Nanobody mutations at a helix-and-loop site on 2-hydroxychromene-2-carboxylate isomerase

A protein surface that mixes aromatic rings, exposed backbone and charged side chains poses a chemical problem: a binder must cover the nonpolar parts while leaving polar groups with either water or a partner. The target here, 2-hydroxychromene-2-carboxylate isomerase from an Alphaproteobacteria bacterium, presents such a surface across helices and adjoining loops, and the binder is a nanobody (VHH). All structures and binding outcomes below are predictions, untested by experiment.

Target sequence: MSDDKRYIDYYFCLNSPWVYLAQKRLEEIASNNQATIRYFPVDLREMMLRLIGHDDPPARSDLHKAYGKLEMQRWAKRYGLPLSEKPDYYPVSQKRAACMVAAADRFGWDPAPLVFALPRACWAEDRDINDWKTLTAIAEECGFPGDVLVQAAQDSAVLEEFEDNTNRALDRGVFGIPSYVLDGEIFWGQDRLEFLDFRLTEAA

Starting nanobody: EVQLVESGGGLVQAGGSLRLSCAASGSISNVRAMGWYRQAPGKQRVVVASINSGGRTIYSNSVKGRFTISRDNAKNTVYLQMNSLKPEDTAVYYCWLFLNPFNQYWGQGTQVTVSS

Here is the predicted structure of the unmutated complex.
């Protein structure tokens, strides 16, 4: 029996509270199953434009929005993570943060600390993840040379990889974030990590 | 303790070339990156190029295509080949070695002056 490497292809955005809340659980699942996470930050607005012809957010009633907020607080409590009730800098463009993640990966560094810290900065620390000085500080808090990553994140090759990630996601049938893909099977939403874990242990 | 020894700076005409080298010595473990920063008069020190232990590189946009960073892992030495030099490349160039934000090391600096 050969030991094939198992990859979890992870499609996500850095301004998502679900990316923040679930990152440590995702890492635990991968580690427990000797699976490797491959990180693909994507442009959700571009995905929506290509899928449904516009990038306007779907309308939700005030009751549905209030339930969404309740669910974020439930999951934050379950995971033992702080969550800001009203983040100071949301909504915020995640493109610069996404390029920081892509730059770390391109430089051969594990981007996982950034994938946790960047949305945490938005959702738990009231920080502006569209600000280059803030991004420098977050990278250094994660153990990276901040000015090197900020320089790399502005490289046209990194921007091209970010755009290619979005194309790859669509080619794989990904239609929303966060999405975890294992052997072509899509798990959409952090509340589906339980099924990703089950699928990994079943396939062992 | 880590010590960095730089060489290769000097005066050169625009369009010319220089090769900087930097040897790292001492107790070197878990080096995540080496590279070069530069500081022009009255300006902040900025990154020029870096290279990780696996040979992957990052360049600032102002030097991309003209400068090449390389390393010799056996000698713990990093090189910066600087071609097509311009007067705006005039600066003190600092060798840099990075373990983490609290343990990084800088060389003494070597002057590069590019005359028009």
């Amino acid at each position: 029996m050969s030991d094939d490497k198992r990859y979890i292809d992870y499609y996500f955005c850095l301004n998502s509270p679900w990316v923040y809340l679930a990152q440590k659980r995702l890492e635990e699942i991968a580690s427990n199953n000797q699976a490797t996470i491959r990180y693909f930050p994507v442009d959700l607005r571009e995905m929506m434009l290509r899928l449904i012809g516009h990038d306007d957010p779907p309308a939700r009633s005030d009751l549905h929005k209030a339930y969404g907020k309740l669910e974020m607080q439930r999951w934050a409590k379950r995971y033992g993570l702080p969550l800001s009730e009203k983040p100071d800098y949301y909504p915020v463009s995640q493109k610069r943060a996404a390029c920081m993640v892509a730059a770390a990966d391109r430089f051969g560094w594990d981007p996982a600390p950034l994938v946790f810290a960047l949305p945490r900065a938005c959702w738990a620390e009231d920080r502006d993840i569209n600000d280059w000085k803030t991004l420098t500080a977050i990278a250094e808090e994660c153990g990276f040379p901040g000015d090197v990553l900020v320089q790399a994140a502005q490289d046209s090759a990194v921007l091209e990889e970010f755009e290619d990630n979005t194309n790859r996601a669509l080619d794989r049938g990904v239609f929303g974030i966060p999405s975890y893909v294992l052997d072509g099977e899509i798990f959409w939403g952090q509340d589906r990590l339980e099924f990703l874990d089950f699928r990994l242990t079943e396939a062992a | 303790e880590v010590q960095l020894v730089e060489s290769g700076g000097g005066l050169v005409q625009a369009g010319g070339s220089l090769r900087l080298s930097c040897a790292a010595s001492g107790s070197i473990s878990n080096v995540r990156a080496m590279g070069w920063y530069r500081q022009a008069p009255g300006k902040q020190r900025v990154v020029v190029a870096s290279i990780n232990s696996g040979g992957r590189t990052i360049y600032s946009n102002s030097v991309k295509g003209r400068f090449t960073i390389s390393r010799d892992n056996a000698k713990n030495t990093v090189y910066l080949q600087m071609n097509s030099l311009k007067p705006e490349d005039t600066a003190v160039y600092y060798c840099w070695l990075f373990l983490n934000p609290f343990n990084q090391y800088w060389g003494q600096g070597t002057q590069v002056t590019v005359s028009s």

Numbering runs sequentially along each chain and follows no antibody scheme. Every mutation is in the binder, and each round is compared with the template, the best design up to that point.

Round 1 tests N52W+I58F in CDR2. N52 lies against target F107 and hydrogen-bonds to its backbone, while I58 touches target F107, V148 and A152. Predicted binding is much weaker, and the pair is dropped. No reliable binding geometry emerges. Two added rings may crowd the surface around F107, but their effects cannot be separated.

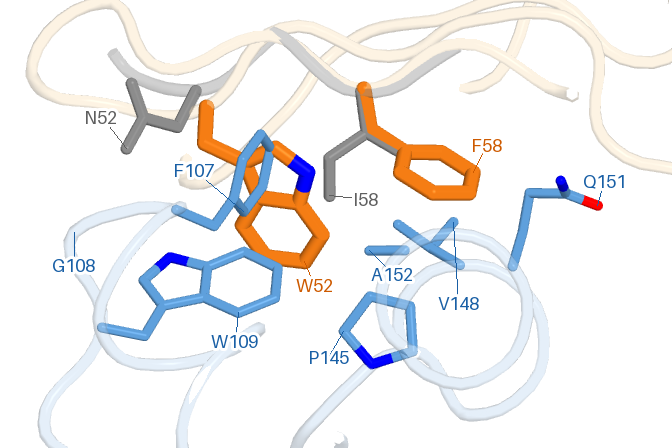
N52W+I58F overlaid on the template pose near target F107, V148 and A152, with old side chains gray, new ones orange and target residues blue. Only one of the repeated predictions is pictured each time, with dashes for its possible hydrogen bonds; the description keeps to bonds found in a majority of the models.

Round 2 makes R32Y in CDR1, where the arginine rests on target W109 and F144 and hydrogen-bonds to the backbone of G143. The calculation strongly disfavors it, so R32 stays. The variant cannot be placed with confidence, possibly because a rigid ring follows this surface less well than a flexible chain.

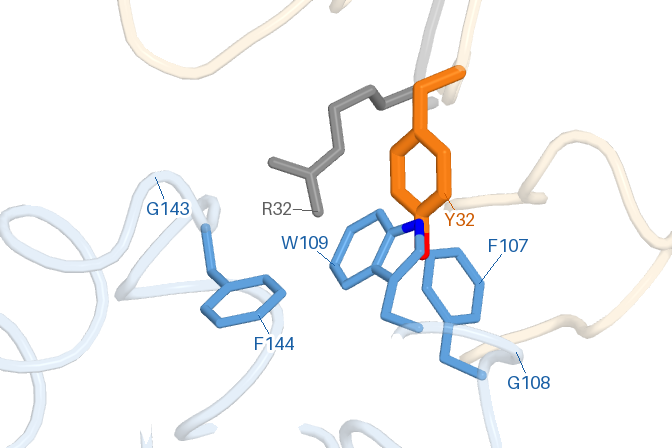
R32Y overlaid on the template pose near target W109, G143 and F144.

Round 3, I58P, changes only the isoleucine that meets target F107, V148 and A152. The variant is expected to be a much weaker binder and is set aside. Its position on the target is uncertain. Proline has less reach and no backbone NH, so it may both lose contact and distort the strand.

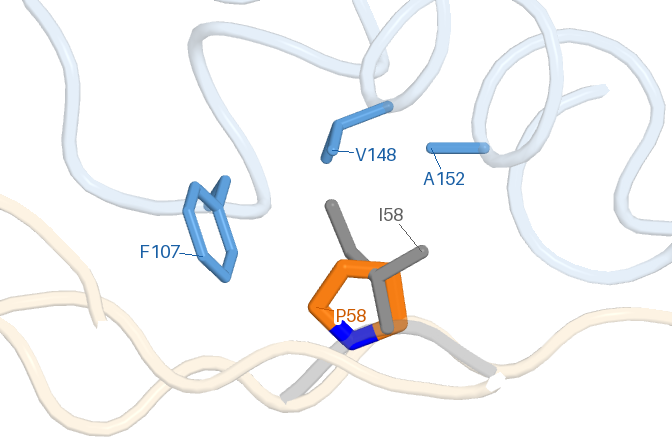
I58P overlaid on the template pose near target F107, V148 and A152.

Round 4 introduces S50W at a CDR2 serine that only grazes target F107 and V148. Predicted binding is far weaker, leaving the template unchanged. The model finds no convincing complex, which suggests that the space here is too small for an indole.

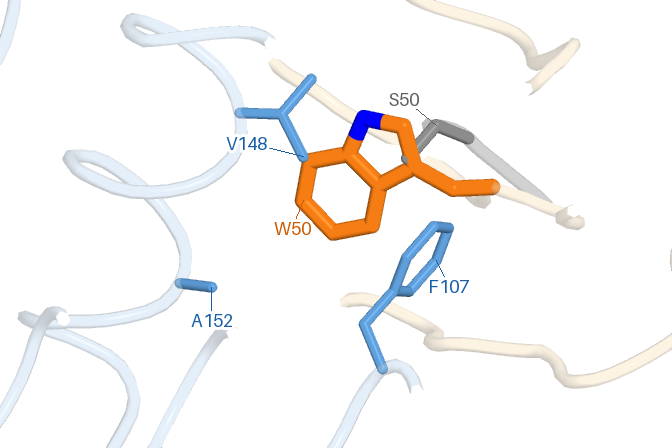
S50W beside target F107, V148 and A152.

Round 5 tests F98Y in CDR3, where the phenylalanine lies against target F144 and P145. The mutation is heavily disfavored by the calculation and is not kept. No dependable contacts can be read, but the added hydroxyl may be costly to bury against these nonpolar residues.

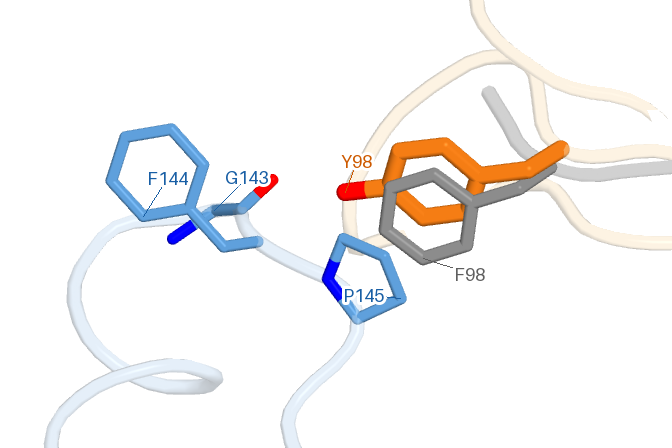
F98Y overlaid on the template pose near target G143, F144 and P145.

Round 6 makes I58V at the contact with target F107, V148 and A152. Predicted binding is much weaker, and isoleucine remains. The complex is poorly defined. Since valine is just one carbon smaller, the fit probably depends on exact side-chain shape.

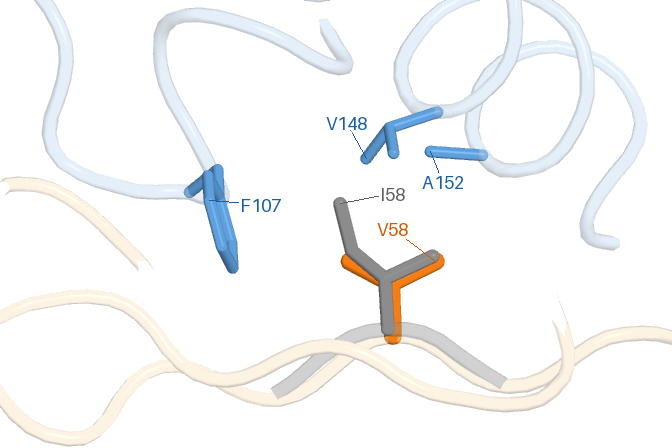
I58V overlaid on the template pose near target F107, V148 and A152.

Round 7, S50R, replaces the serine in marginal contact with target F107 and V148. The calculation strongly disfavors the change, which is discarded. The binder has no well-supported placement, plausibly because a long, charged side chain suits a confined, nonpolar space poorly.

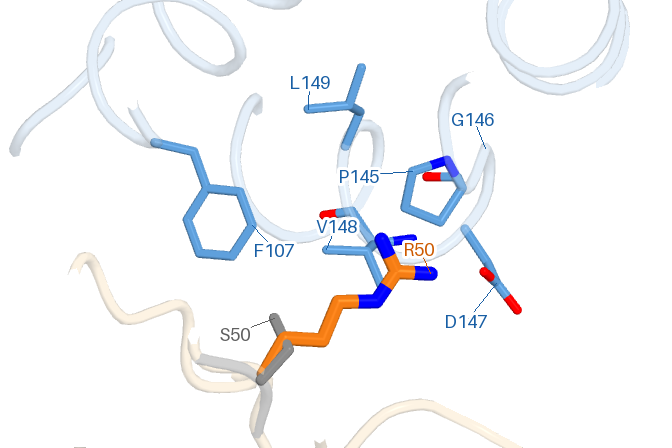
S50R overlaid on the template pose near target F107, D147 and V148.

Round 8 introduces W96M in CDR3, where the indole covers target P145 and V148. This design is expected to be a far weaker binder, so W96 is retained. Its binding mode is unresolved. Methionine is also hydrophobic, but it probably cannot replace the broad, rigid face of tryptophan.

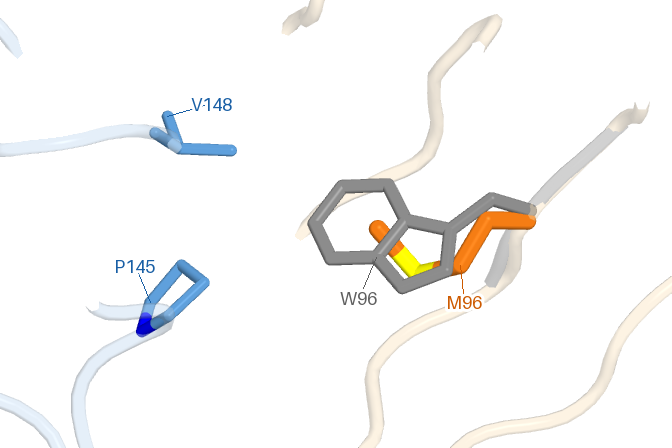
W96M overlaid on the template pose near target P145 and V148.

Round 9 tests F98W at the ring that meets target F144 and P145. Predicted binding is much weaker, and the template stands. No trustworthy arrangement is found, and the larger ring may not fit where phenylalanine does.

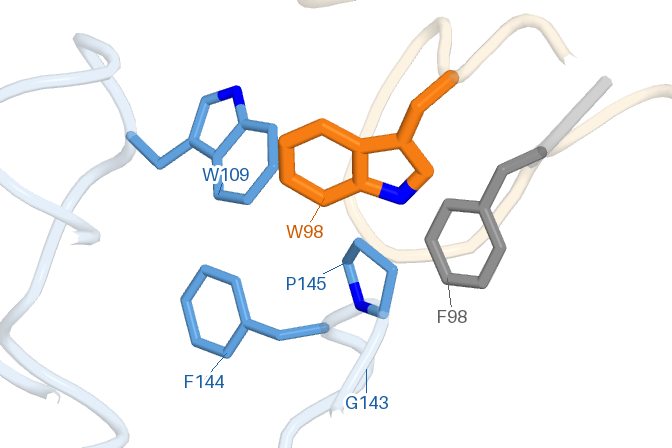
F98W beside target W109, F144 and P145.

Round 10 makes R56F in CDR2. The arginine hydrogen-bonds to the backbone of target D105 and R106 and touches R106, F107 and G108. The variant is expected to be a stronger binder and becomes the template. F56 gives up the hydrogen bonds but still lies against target R106 and F107. A likely explanation is that the ring covers this patch at a lower cost in shed water and lost flexibility than arginine does.

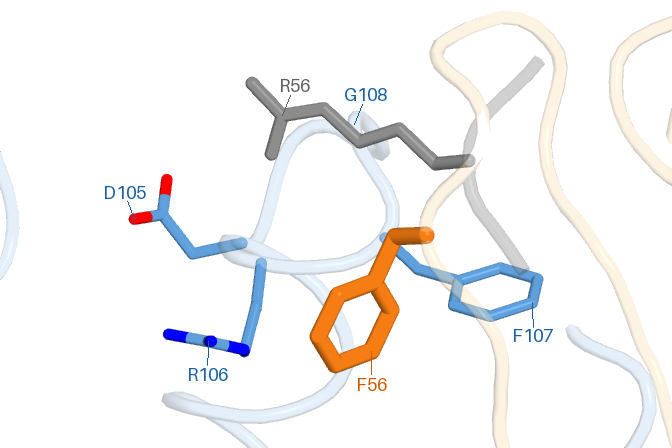
R56F beside target D105, R106, F107 and G108.

Round 11 introduces P101D in CDR3, where the proline touches target G143 in the current template. Predicted binding is much stronger, and the mutation is carried forward with R56F. D101 itself makes no persistent contact with the target. Elsewhere, the backbone of binder R32 gains a hydrogen bond to target W109, binder V47 meets target V148, and binder F102 meets target G143. The benefit therefore seems indirect, perhaps because removing proline lets the loop and the whole nanobody settle differently.

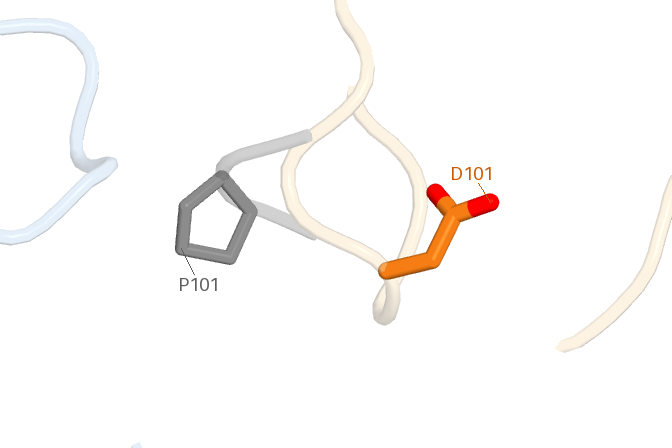
P101D with the old binder overlaid on the new pose and no target residue close enough to be drawn.

Round 12 combines F56E+Y59D in CDR2. F56 rests on target R106 and F107, whereas Y59 only brushes target Q151. The pair is strongly disfavored by the calculation and is dropped. The model cannot settle on a complex. Lost aromatic surface and added negative charge could both contribute, and neither mutation can be blamed alone.

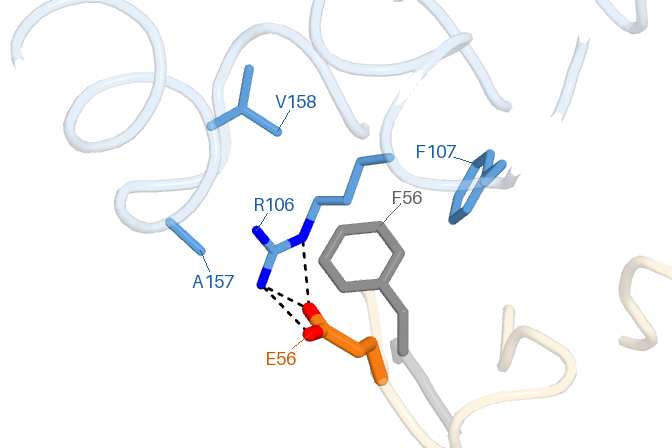
F56E beside target R106, F107, A157 and V158.

Round 13 tests R32E. The arginine now lies against target W109 and hydrogen-bonds to it through the binder backbone. Predicted binding is weaker, so the template is kept. E32 still touches W109, but the hydrogen bond disappears, as does the contact between binder F98 and target F144. The shorter, acidic side chain may shift CDR1, possibly through repulsion from nearby target D110.

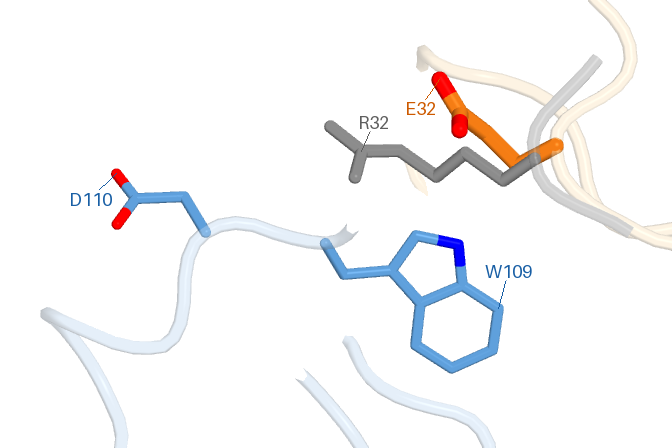
R32E beside target W109 and D110.

Round 14 makes N52Y at the asparagine that touches target F107 and hydrogen-bonds to its backbone. The result is expected to be a much weaker binder and is not adopted. Y52 reaches target F107, W109 and V148, yet the hydrogen bond at this position is lost, along with that between binder R32 and target W109. Wider contact apparently does not make up for displacing these polar interactions.

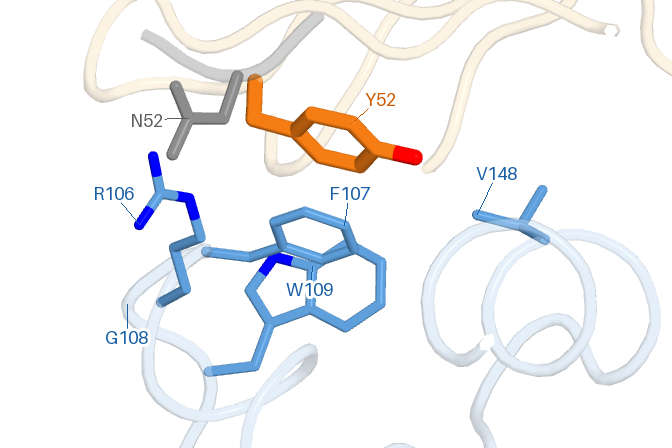
N52Y beside target F107, W109 and V148.

Round 15 introduces I58L, with the isoleucine now contacting target F107, Q151, A152 and D155. The calculation heavily disfavors it, and I58 stays. Leucine keeps these contacts except the one with Q151, a modest change that does not fully explain so large an effect. Together with the valine and proline results, it suggests that both length and branching matter here.

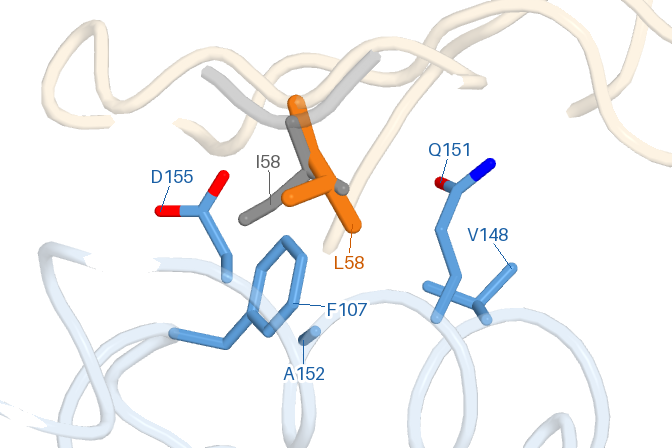
I58L beside target F107, Q151, A152 and D155.

Round 16, F98H, alters the ring that now sits against target W109, F144 and P145. Predicted binding is far weaker, and phenylalanine is retained. No credible placement is obtained. Histidine is smaller and more polar, and given the tyrosine and tryptophan results, this patch appears to select for both ring size and nonpolar character.

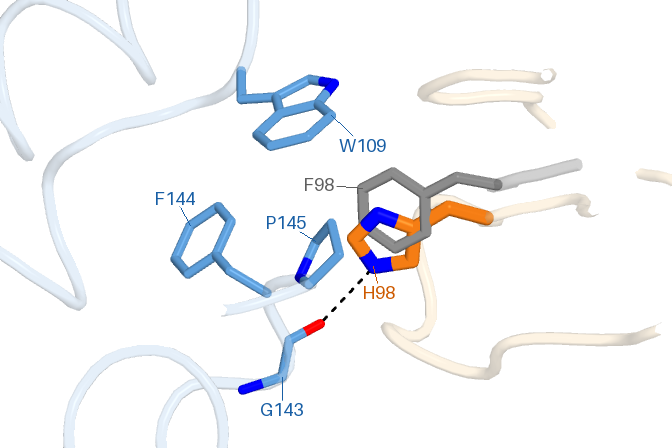
F98H beside target W109, F144 and P145.

Round 17 combines R32K+S50T. R32 contacts target W109 and forms a backbone hydrogen bond to it, while S50 scarcely reaches target F107 and V148. The pair is favored by the calculation and enters the template. K32 preserves both interactions with W109, and T50 now sits against F107 and V148. The extra methyl of threonine may fill a gap too small for tryptophan or arginine, while lysine remains flexible and positive. Neither mutation is tested alone, so the gain belongs to the pair.

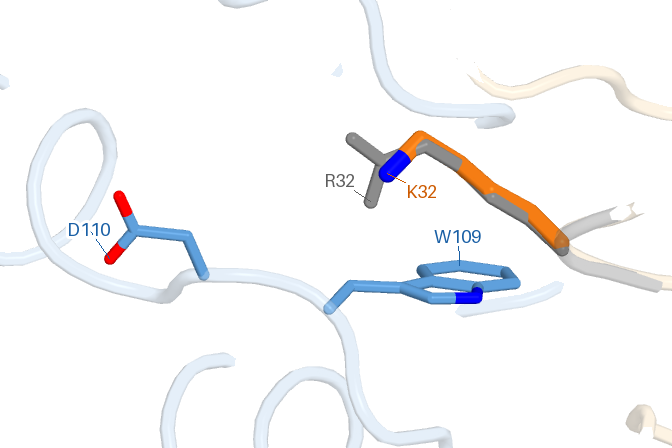
R32K beside target W109 and D110.

The best design overall carries R32K+S50T+R56F+P101D. It is expected to be a much stronger binder than the starting nanobody, and its interface is modelled with confidence.

Final sequence: EVQLVESGGGLVQAGGSLRLSCAASGSISNVKAMGWYRQAPGKQRVVVATINSGGFTIYSNSVKGRFTISRDNAKNTVYLQMNSLKPEDTAVYYCWLFLNDFNQYWGQGTQVTVSS

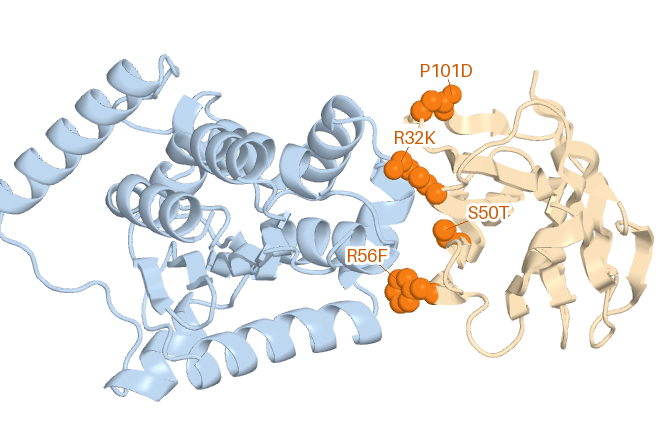
The whole final complex, with the target pale blue, the binder pale orange and side chains that differ from the start shown as orange spheres.

For this target, the predictions favor closely fitted nonpolar contact in two adjoining regions. Around target F107, they favor a phenyl ring at binder position 56, isoleucine at 58, a small side chain such as threonine at 50, and asparagine at 52 to hydrogen-bond to the target backbone. Across target W109, F144, P145 and V148, they favor phenylalanine at binder position 98, tryptophan at 96 and a flexible, positive side chain at 32. Aspartate is preferred to proline at 101, probably for its effect on the loop, which brings binder F102 against the target. Binder Y37 hydrogen-bonds to target D147, the backbone of binder V47 hydrogen-bonds to target Q151, and binder K64 forms a salt bridge with target D155, although no round tests these framework positions.

The predictions argue against bulky residues at binder positions 50 and 52, tyrosine or glutamate at 32, methionine at 96, and acids placed together at 56 and 59. They also advise against seemingly conservative swaps at 58 and 98, where exact shape appears to matter as much as chemical class.